# Reading a minibinder interface, step by step

The target is a pyridoxamine 5'-phosphate oxidase N-terminal domain-containing protein from Bacteria.

Target sequence: MGLDDPRIQGFLATKDVAVLATVQADGAPLAMPMWFLHAPASLTMISVADTQKVRNLRRDPRVSVVAEAVAGGGEVRGVTVQGRGEFLSDGPERRALIDRFHEKYRGLQRLWNGKAMPANRVMFRIVPSRVRSWGLG

Starting binder: EEEEEEEELEAMAMRMMEAAEQMMESIEKKGKKRKKGKKGDEDEEDEAIELLYQAVDFFEYVIMILAQLLQEIEERRERRQ

Folding the sequences together gives this model.
């Protein structure tokens, strides 16, 4: 089951937050909750540029992302995506993705004080290499 | 009244987000200054630099939580219309 599987895409569409794991200089993981966009080919995230997770990602592009849910009946559902982070430079694709972030997270207009995206942010995508799911059928 | 309480919470969240942004900027400048001026003591510098930038990760997370609060307030207003 790959990231483009409709069941995985449908589950991710219900999630506002996923946890991103990056690799520190000594090999230890750092995990931080992230807003994200889902798409069949990749996930997309925005972060403050001068954070430890971005420093990690610049040194070592290996990442893991997990999103999960527990329903009221005790059903557990989840997706884990292992892959590599790739930074996006300015251009039509990044601008379109910024618009998509504003559609998903309506509070960004306030958070970013009317800006499309502050200058101290970077955008990266997670290109999957291995995808696992549970509870999706 | 609920609207007045929501306005007060909204104003507080906005002020806290502004303060967190200012803290992140200050920390980022300090981190860049340490990287420029440091050589030869990499293990201790690496740990100190990691802690400094992890503080930025923390403030970004705080801003995320505050943004979710603001979004909830906005959704409540929409439901009342």
């Amino acid at each position: 089951m790959g990231l483009d599987d409709p069941r995985i895409q449908g589950f991710l569409a219900t999630k506002d937050v996923a946890v991103l794991a990056t690799v520190q200089a000594d090999g230890a993981p750092l995990a931080m909750p992230m807003w994200f966009l889902h798409a069949p080919a990749s996930l997309t995230m925005i972060s403050v540029a001068d954070t430890q997770k971005v420093r990690n990602l610049r040194r070592d592009p290996r990442v893991s992302v997990v999103a999960e849910a527990v329903a009221g009946g005790g059903e557990v559902r989840g997706v884990t995506v292992q892959g590599r982070g790739e930074f996006l430079s300015d251009g039509p694709e990044r601008r379109a993705l910024i618009d998509r972030f504003h559609e998903k997270y309506r509070g960004l207009q306030r958070l970013w004080n009317g800006k499309a995206m502050p200058a101290n942010r970077v955008m990266f995508r997670i290109v999957p290499s291995r995808v696992r799911s549970w509870g999706l059928g | 009244e609920e609207e007045e309480e929501e306005e007060e919470l909204e104003a507080m969240a906005m002020r806290m987000m502004e303060a967190a942004e200012q803290m992140m900027e200050s920390i980022e400048k300090k981190g860049k200054k340490r990287k420029k001026g440091k050589k030869g003591d990499e293990d201790e510098e690496d740990e100190a630099i990691e802690l400094l930038y992890q503080a930025v990760d923390f403030f970004e997370y705080v801003i995320m939580i505050l943004a979710q609060l603001l979004q909830e307030i906005e959704e409540r207003r929409e439901r009342r219309q």

Both the structures and the outcomes described here are computed; nothing was measured in a laboratory.

## Helix 2 along the target's strands

What happens when the starting design, our first parent, takes M17->E + E60->Q + Y61->V? The step is predicted to be strongly harmful, and the parent stays. In the parent, M17 on helix 1 packs against the target's L111. On helix 2, Y61 packs on P33, while E60 bonds with S47 and the backbone of V48 and forms a salt bridge with K53. The variant has no reliable predicted pose, so its new contacts can't be read. One likely factor is charge: glutamine cannot keep the salt bridge to K53.

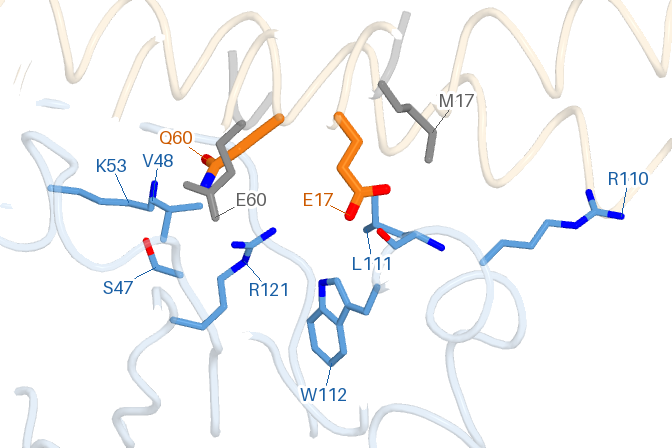
M17->E and E60->Q, laid onto the earlier pose, near the target's S47, V48, K53 and L111; old side chains are gray, new ones orange and target residues blue. The close-ups each come from a single predicted structure, whose polar contacts are dashed; the description keeps to bonds found in a majority of the models.

What if the same parent takes E28->Q + D57->S + M64->A? Binding is predicted to be greatly reduced, so these edits are dropped. D57, on helix 2, packs on the target's M32, T51 and Q52, bonds to the backbone of Q52 and K53, and pairs with K53's charge. M64 packs on P33, M34 and W35, and E28 on helix 1 sits close to D50, a like charge. The model does not settle on a placement for the variant. Serine's lack of charge at 57 probably matters, though three edits changed together.

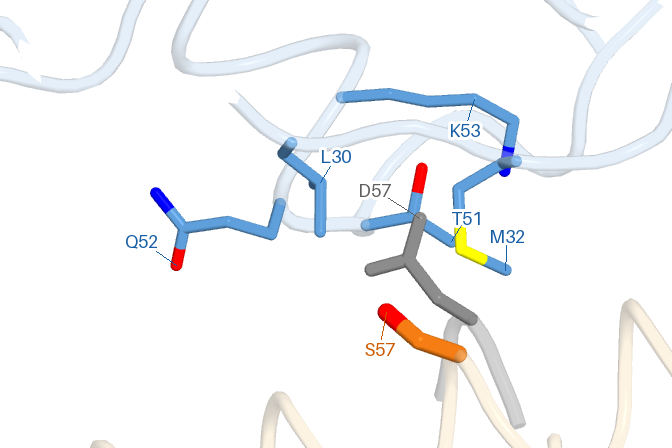
D57->S, with the target's M32, T51, Q52 and K53.

Can helix 2 accept Y53->Q + Q54->S + E78->Y? The predicted effect is strongly negative, and the parent is unchanged. Y53 lies across the target's D50, T51, Q52 and R55, with a backbone-to-backbone hydrogen bond to Q52. Q54 bonds to Q24, and E78 forms a salt bridge with R106. No dependable pose shows what replaces them. Losing the aromatic ring at 53 may contribute, since glutamine offers less surface for packing.

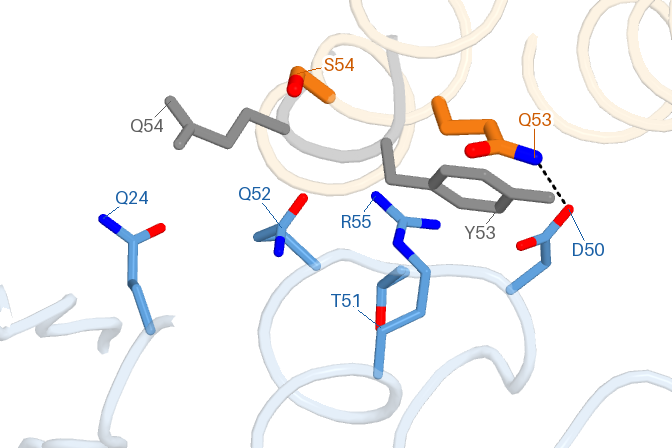
Y53->Q and Q54->S, with the target's Q24, D50, T51, Q52 and R55.

## Around the target's Q52 and R55

How does the parent respond to I49->E + E50->W + V56->H, all on helix 2? The step is predicted to be harmful, and it is not kept. Yet there are new contacts: E49 gains a salt bridge with the target's R55, W50 a hydrogen bond to Q24, and H56 a bond to the backbone of D50. Against that, K32 loses its salt bridge with the target's D50, and Q54 its bond to Q24. The lost charge pair may count for something, but the contacts give no clear verdict.

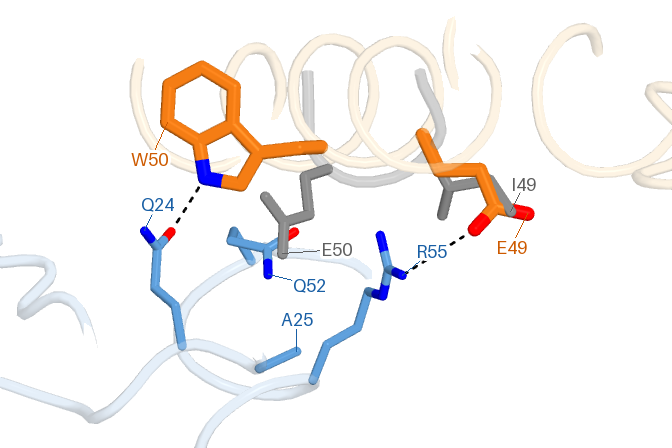
I49->E and E50->W, with the target's Q24, A25, Q52 and R55.

Do larger aromatic residues help, as E10->W + E50->Y + M64->W? Here there is a large predicted loss, and the parent remains. E10 on helix 1 has a salt bridge with the target's R110, E50 packs on Q52, and M64 covers P33, M34 and W35. The variant's pose is too uncertain to show where the new rings go. Tryptophan at 10 cannot replace the lost charge, a plausible part of the cost.

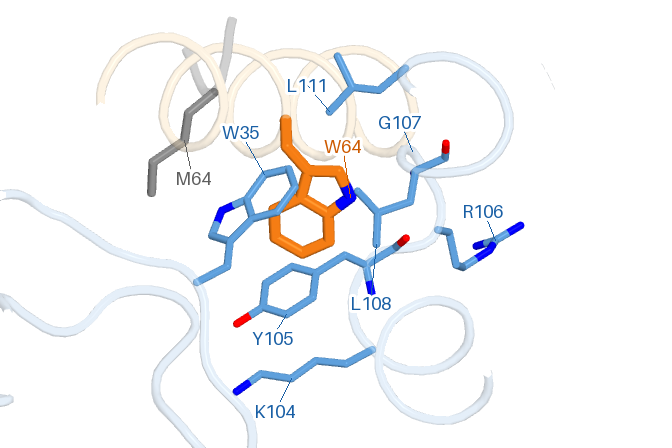
M64->W, laid onto the earlier pose, with the target's W35, Y105, R106 and L111.

What about E21->R + D57->L? Predicted binding is again much reduced, and neither edit is carried forward. E21 on helix 1 forms a salt bridge with the target's R121, while D57 has its packing, backbone bonds and salt bridge around Q52 and K53. The variant's contacts cannot be trusted. Leucine can pack but carries no charge for K53, which may explain some of the loss; the edit at 21 is not separated from it.

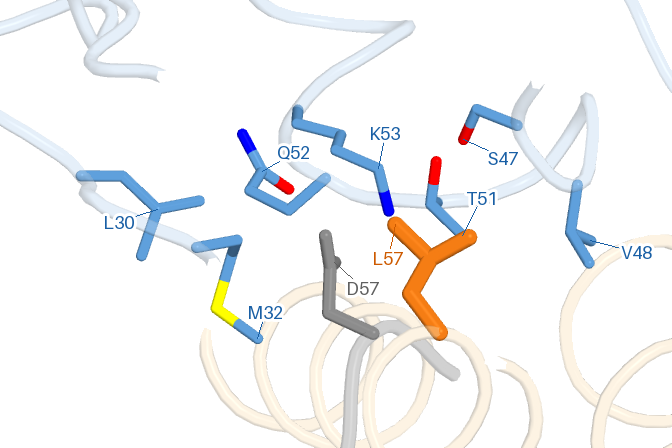
D57->L, laid onto the earlier pose, with the target's M32, T51, Q52 and K53.

## Helix 1 and the charged corner

Can helix 1 alone be adjusted, with M14->L + E21->K + K35->R? The step is predicted to be helpful, and all three edits enter the new parent. K21 gives up the salt bridge with the target's R121 but bonds to the backbone of L111. L14 still only grazes R110, and R35 moves from a like-charge neighbor, R55, to the edge of D50. Elsewhere, the binder's D43 gains a salt bridge with R55. That added charge pair may help, but the edits cannot be ranked.

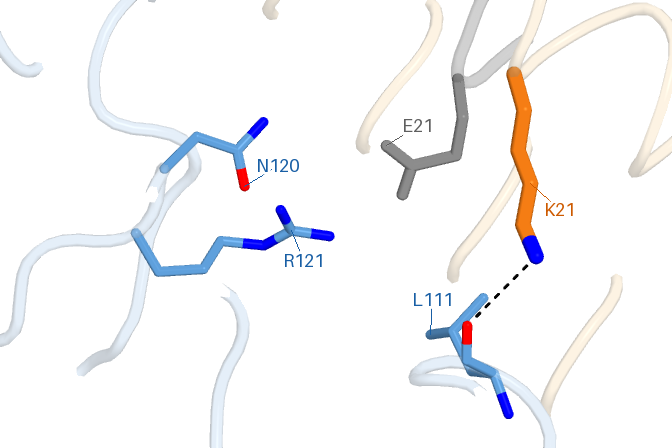
E21->K, with the target's L111, N120 and R121.

Does the new parent tolerate E44->Q + D57->E + Q68->L on helix 2? Binding is predicted to be impaired, so the parent stands. E57 keeps its charge, the salt bridge with K53 and the bonds to the backbone of Q52 and K53, but no longer packs on M32 or Q52. Q44 loses a salt bridge with R59, and L68 swaps W35 for D16 and Y105. Glutamate's extra length may suit position 57 less well, though salt bridges from K32 and D43 also disappear.

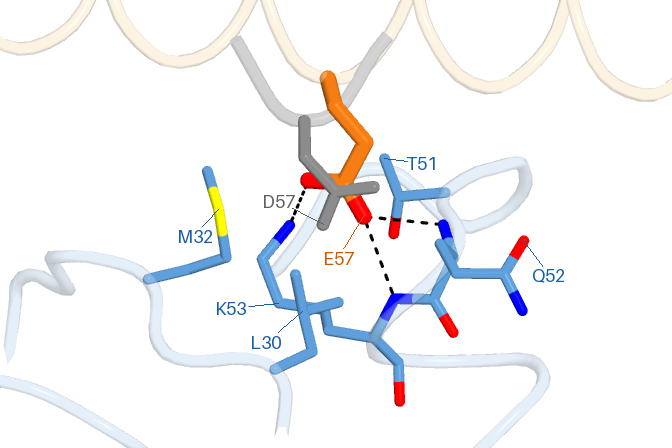
D57->E, with the target's M32, T51, Q52 and K53.

What do E44->D + D57->P + E75->Q do to that parent? The predicted loss is large, and none of them is retained. E44 pairs with the target's R59, D57 holds its usual set of contacts, and E75 only brushes R106. With no trustworthy pose, the fate of each contact is unknown. Proline at 57 has no charge to offer K53, one probable reason among possibly several.

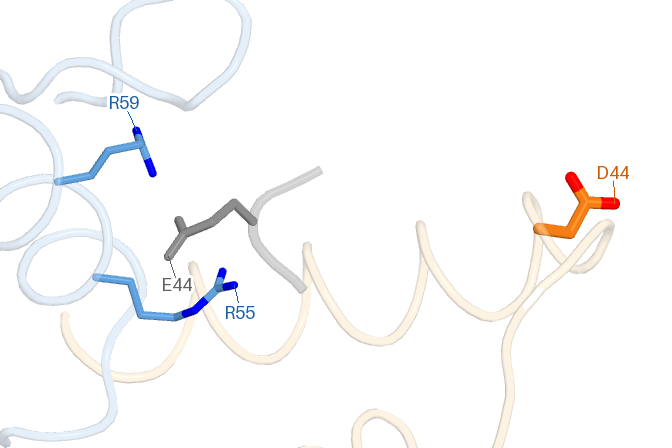
E44->D, laid onto the earlier pose, with the target's R55 and R59.

Is there room for G31->L + E50->D? This step is predicted to improve binding, and both edits join the parent. L31, on helix 1, merely grazes the target's D50. On helix 2, the binder's D50 replaces packing on Q52 with a salt bridge to R55, and R35 now pairs with the target's D50. In exchange, K32 and D43 lose salt bridges and Q54 loses its bond to Q24. The opposite charges at 50 and R55 plausibly favor the change.

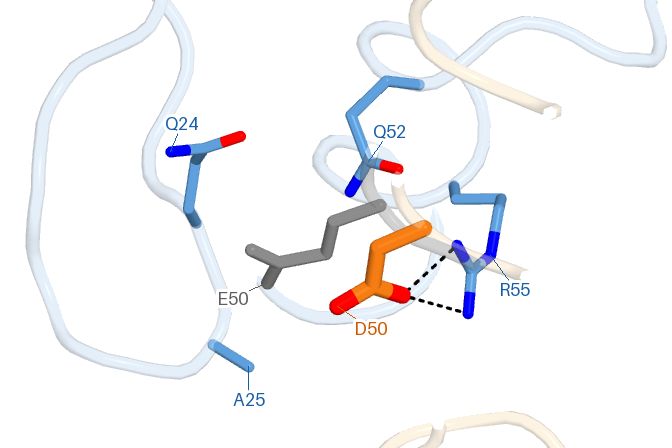
E50->D, with the target's Q24, A25, Q52 and R55.

## The patch at V48, L111 and N120

Can the hydrophobic side chains be exchanged, as M24->L + I63->F? The predicted effect is strongly negative, and the parent keeps M24 and I63. On helix 1, L24 loses the packing M24 had on the target's V48. On helix 2, F63 still packs on L111. E60 gains a bond to S47, but K21 loses its bond to the backbone of L111 and E75 its salt bridge with R106. Less hydrophobic contact at V48 may be part of the answer.

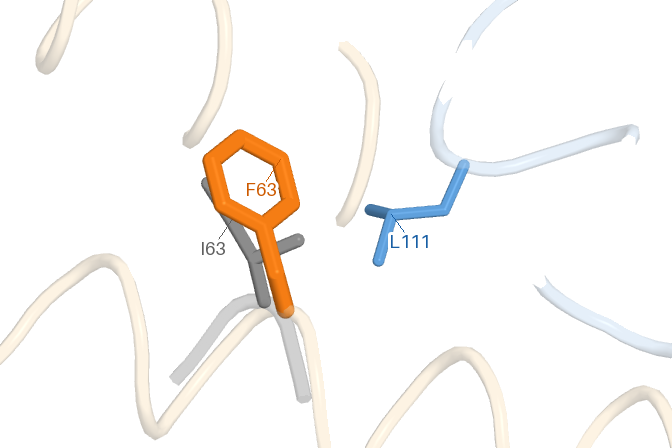
I63->F, with the target's L111.

And K21->R + L31->Y, both on helix 1? They bring a large predicted loss and are left out. R21 keeps the bond to the backbone of the target's L111, while Y31 loses even L31's light touch on D50. Nearby, E28 loses a hydrogen bond to N120 and R35 its salt bridge with D50. Small packing gains on Q52 and R110 don't seem to compensate, perhaps because a charge pair is gone.

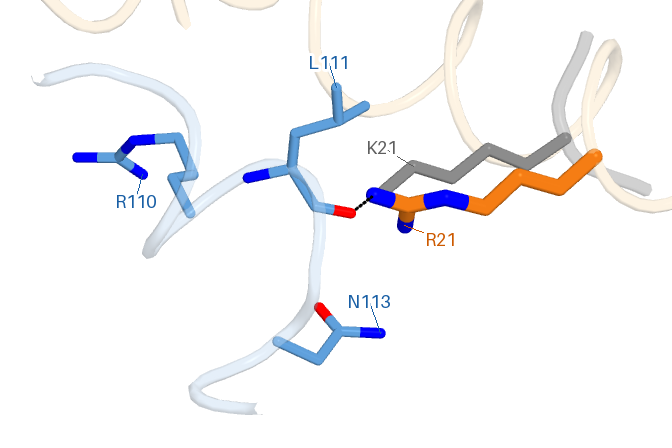
K21->R, with the target's R110, L111 and N113.

What changes with M17->L + V56->A + E74->D? Predicted binding is essentially unchanged, so the parent is kept. L17 packs on the target's L111, which M17 only grazed. A56 stays on T51 but leaves D50, consistent with its smaller size. D74 gains a salt bridge with R110, and E60 a bond to S47. Why these additions bring no predicted gain is not clear from the contacts.

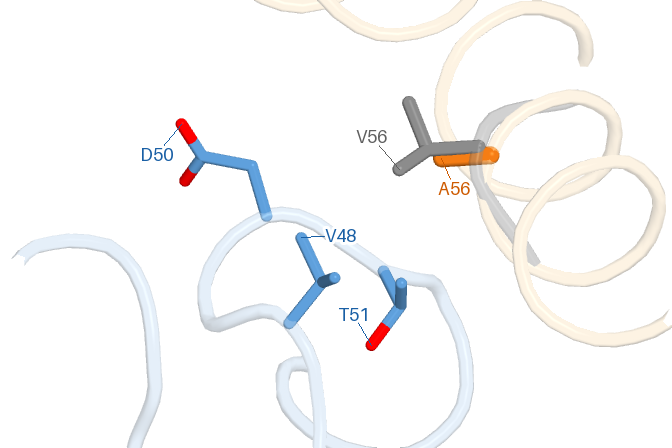
V56->A, with the target's V48, D50 and T51.

## The middle of helix 2

Could I49->E + D57->Q + L70->D work together? The step is predicted to be very harmful, and the parent stays. I49 and L70 only graze the target's R55 and R110, whereas D57 is deeply engaged with M32, T51, Q52 and K53. The new arrangement is not confidently modelled. Glutamine is polar but uncharged, so losing the charge pair with K53 is a likely contributor.

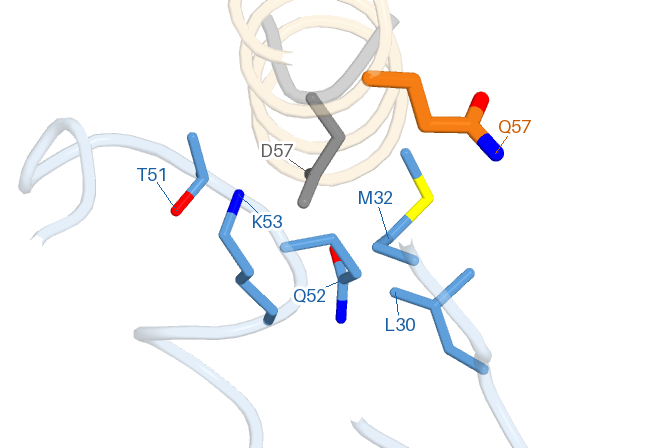
D57->Q, laid onto the earlier pose, with the target's M32, T51, Q52 and K53.

What if V56->A + Y61->A + I65->Y are made at once? Here the result is a predicted gain, and all three become part of the parent. A56 keeps T51, and A61 keeps P33 while giving up M32. Y65, in place of an isoleucine without steady contact, packs on the target's V17 and P33. M64 also reaches V17, Q68 bonds to W35, and E60 bonds to S47. The added aromatic surface at 65 may help, but the edits are not separated.

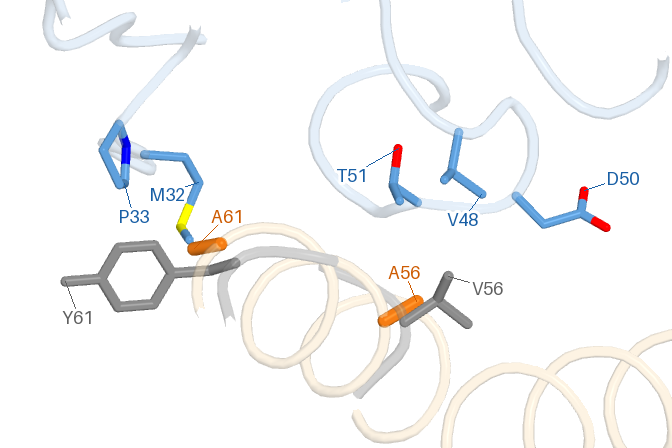
V56->A and Y61->A, with the target's M32, P33, V48, D50 and T51.

Does F58->V + I63->M alter that parent? The predicted outcome is about the same, so the edits are not adopted. V58 grazes the target's M32 just as F58 did, and M63 still packs on L111. L14 and K21 pick up contacts with R110 and L111. Similar hydrophobic character may explain why so little shifts.

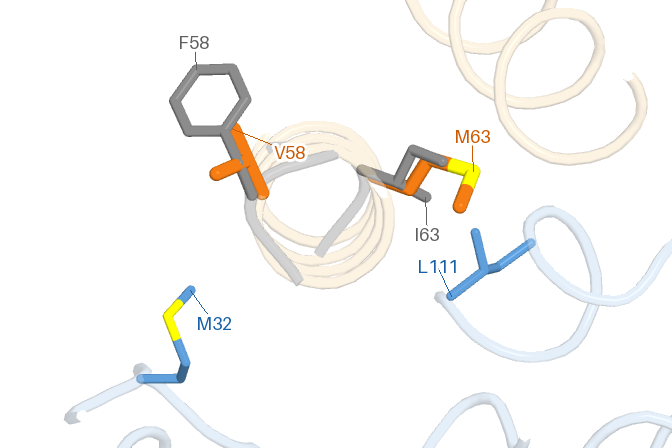
F58->V and I63->M, with the target's M32 and L111.

## The assembled interface

The best design is the last parent, carrying M14->L, E21->K, G31->L, K35->R, E50->D, V56->A, Y61->A and I65->Y. It is predicted to be far better than the starting design, with a confidently modelled interface.

Final binder: EEEEEEEELEAMALRMMEAAKQMMESIEKKLKKRRKGKKGDEDEEDEAIDLLYQAADFFEAVIMYLAQLLQEIEERRERRQ

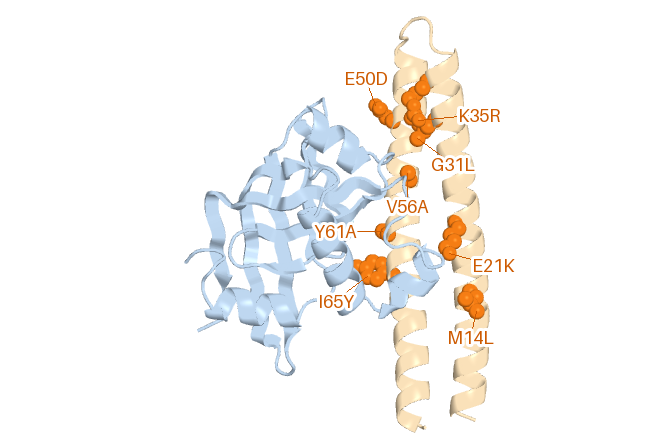
The whole final complex, target pale blue and binder pale orange, with the side chains that differ from the start as orange spheres.

## What this target wants from a binder

The predictions favor a helix 2 that carries most of the interface. Its clearest demand is aspartate at 57, facing the target's K53 and Q52: serine, leucine, proline, glutamine and even glutamate all appear in losing steps, though never alone. Nearby, E60 is best left charged for K53, and Y53 aromatic for the D50 to R55 stretch; each rests on one grouped step.

At position 50, a short acidic side chain that can pair with R55 is favored over tryptophan or tyrosine. On helix 1, a positive charge at 35 suits the target's D50. Lysine at 21 belongs to a winning step, while both steps with arginine there lose, for reasons the contacts don't settle.

Against P33, M34 and W35, methionine at 64 looks preferable to alanine or tryptophan. Tyrosine at 65 and alanine at 56 and 61 fit the best design, although their separate effects are unknown. Near L111, position 17 seems to accept methionine or leucine, and 63 isoleucine or methionine; glutamate at 17 and phenylalanine at 63 occur only in losing groups. Methionine at 24 is worth keeping for V48.

Above all, the predictions advise against removing charges that already have a partner on the target, unless a new contact takes their place, and even then the gain is not assured.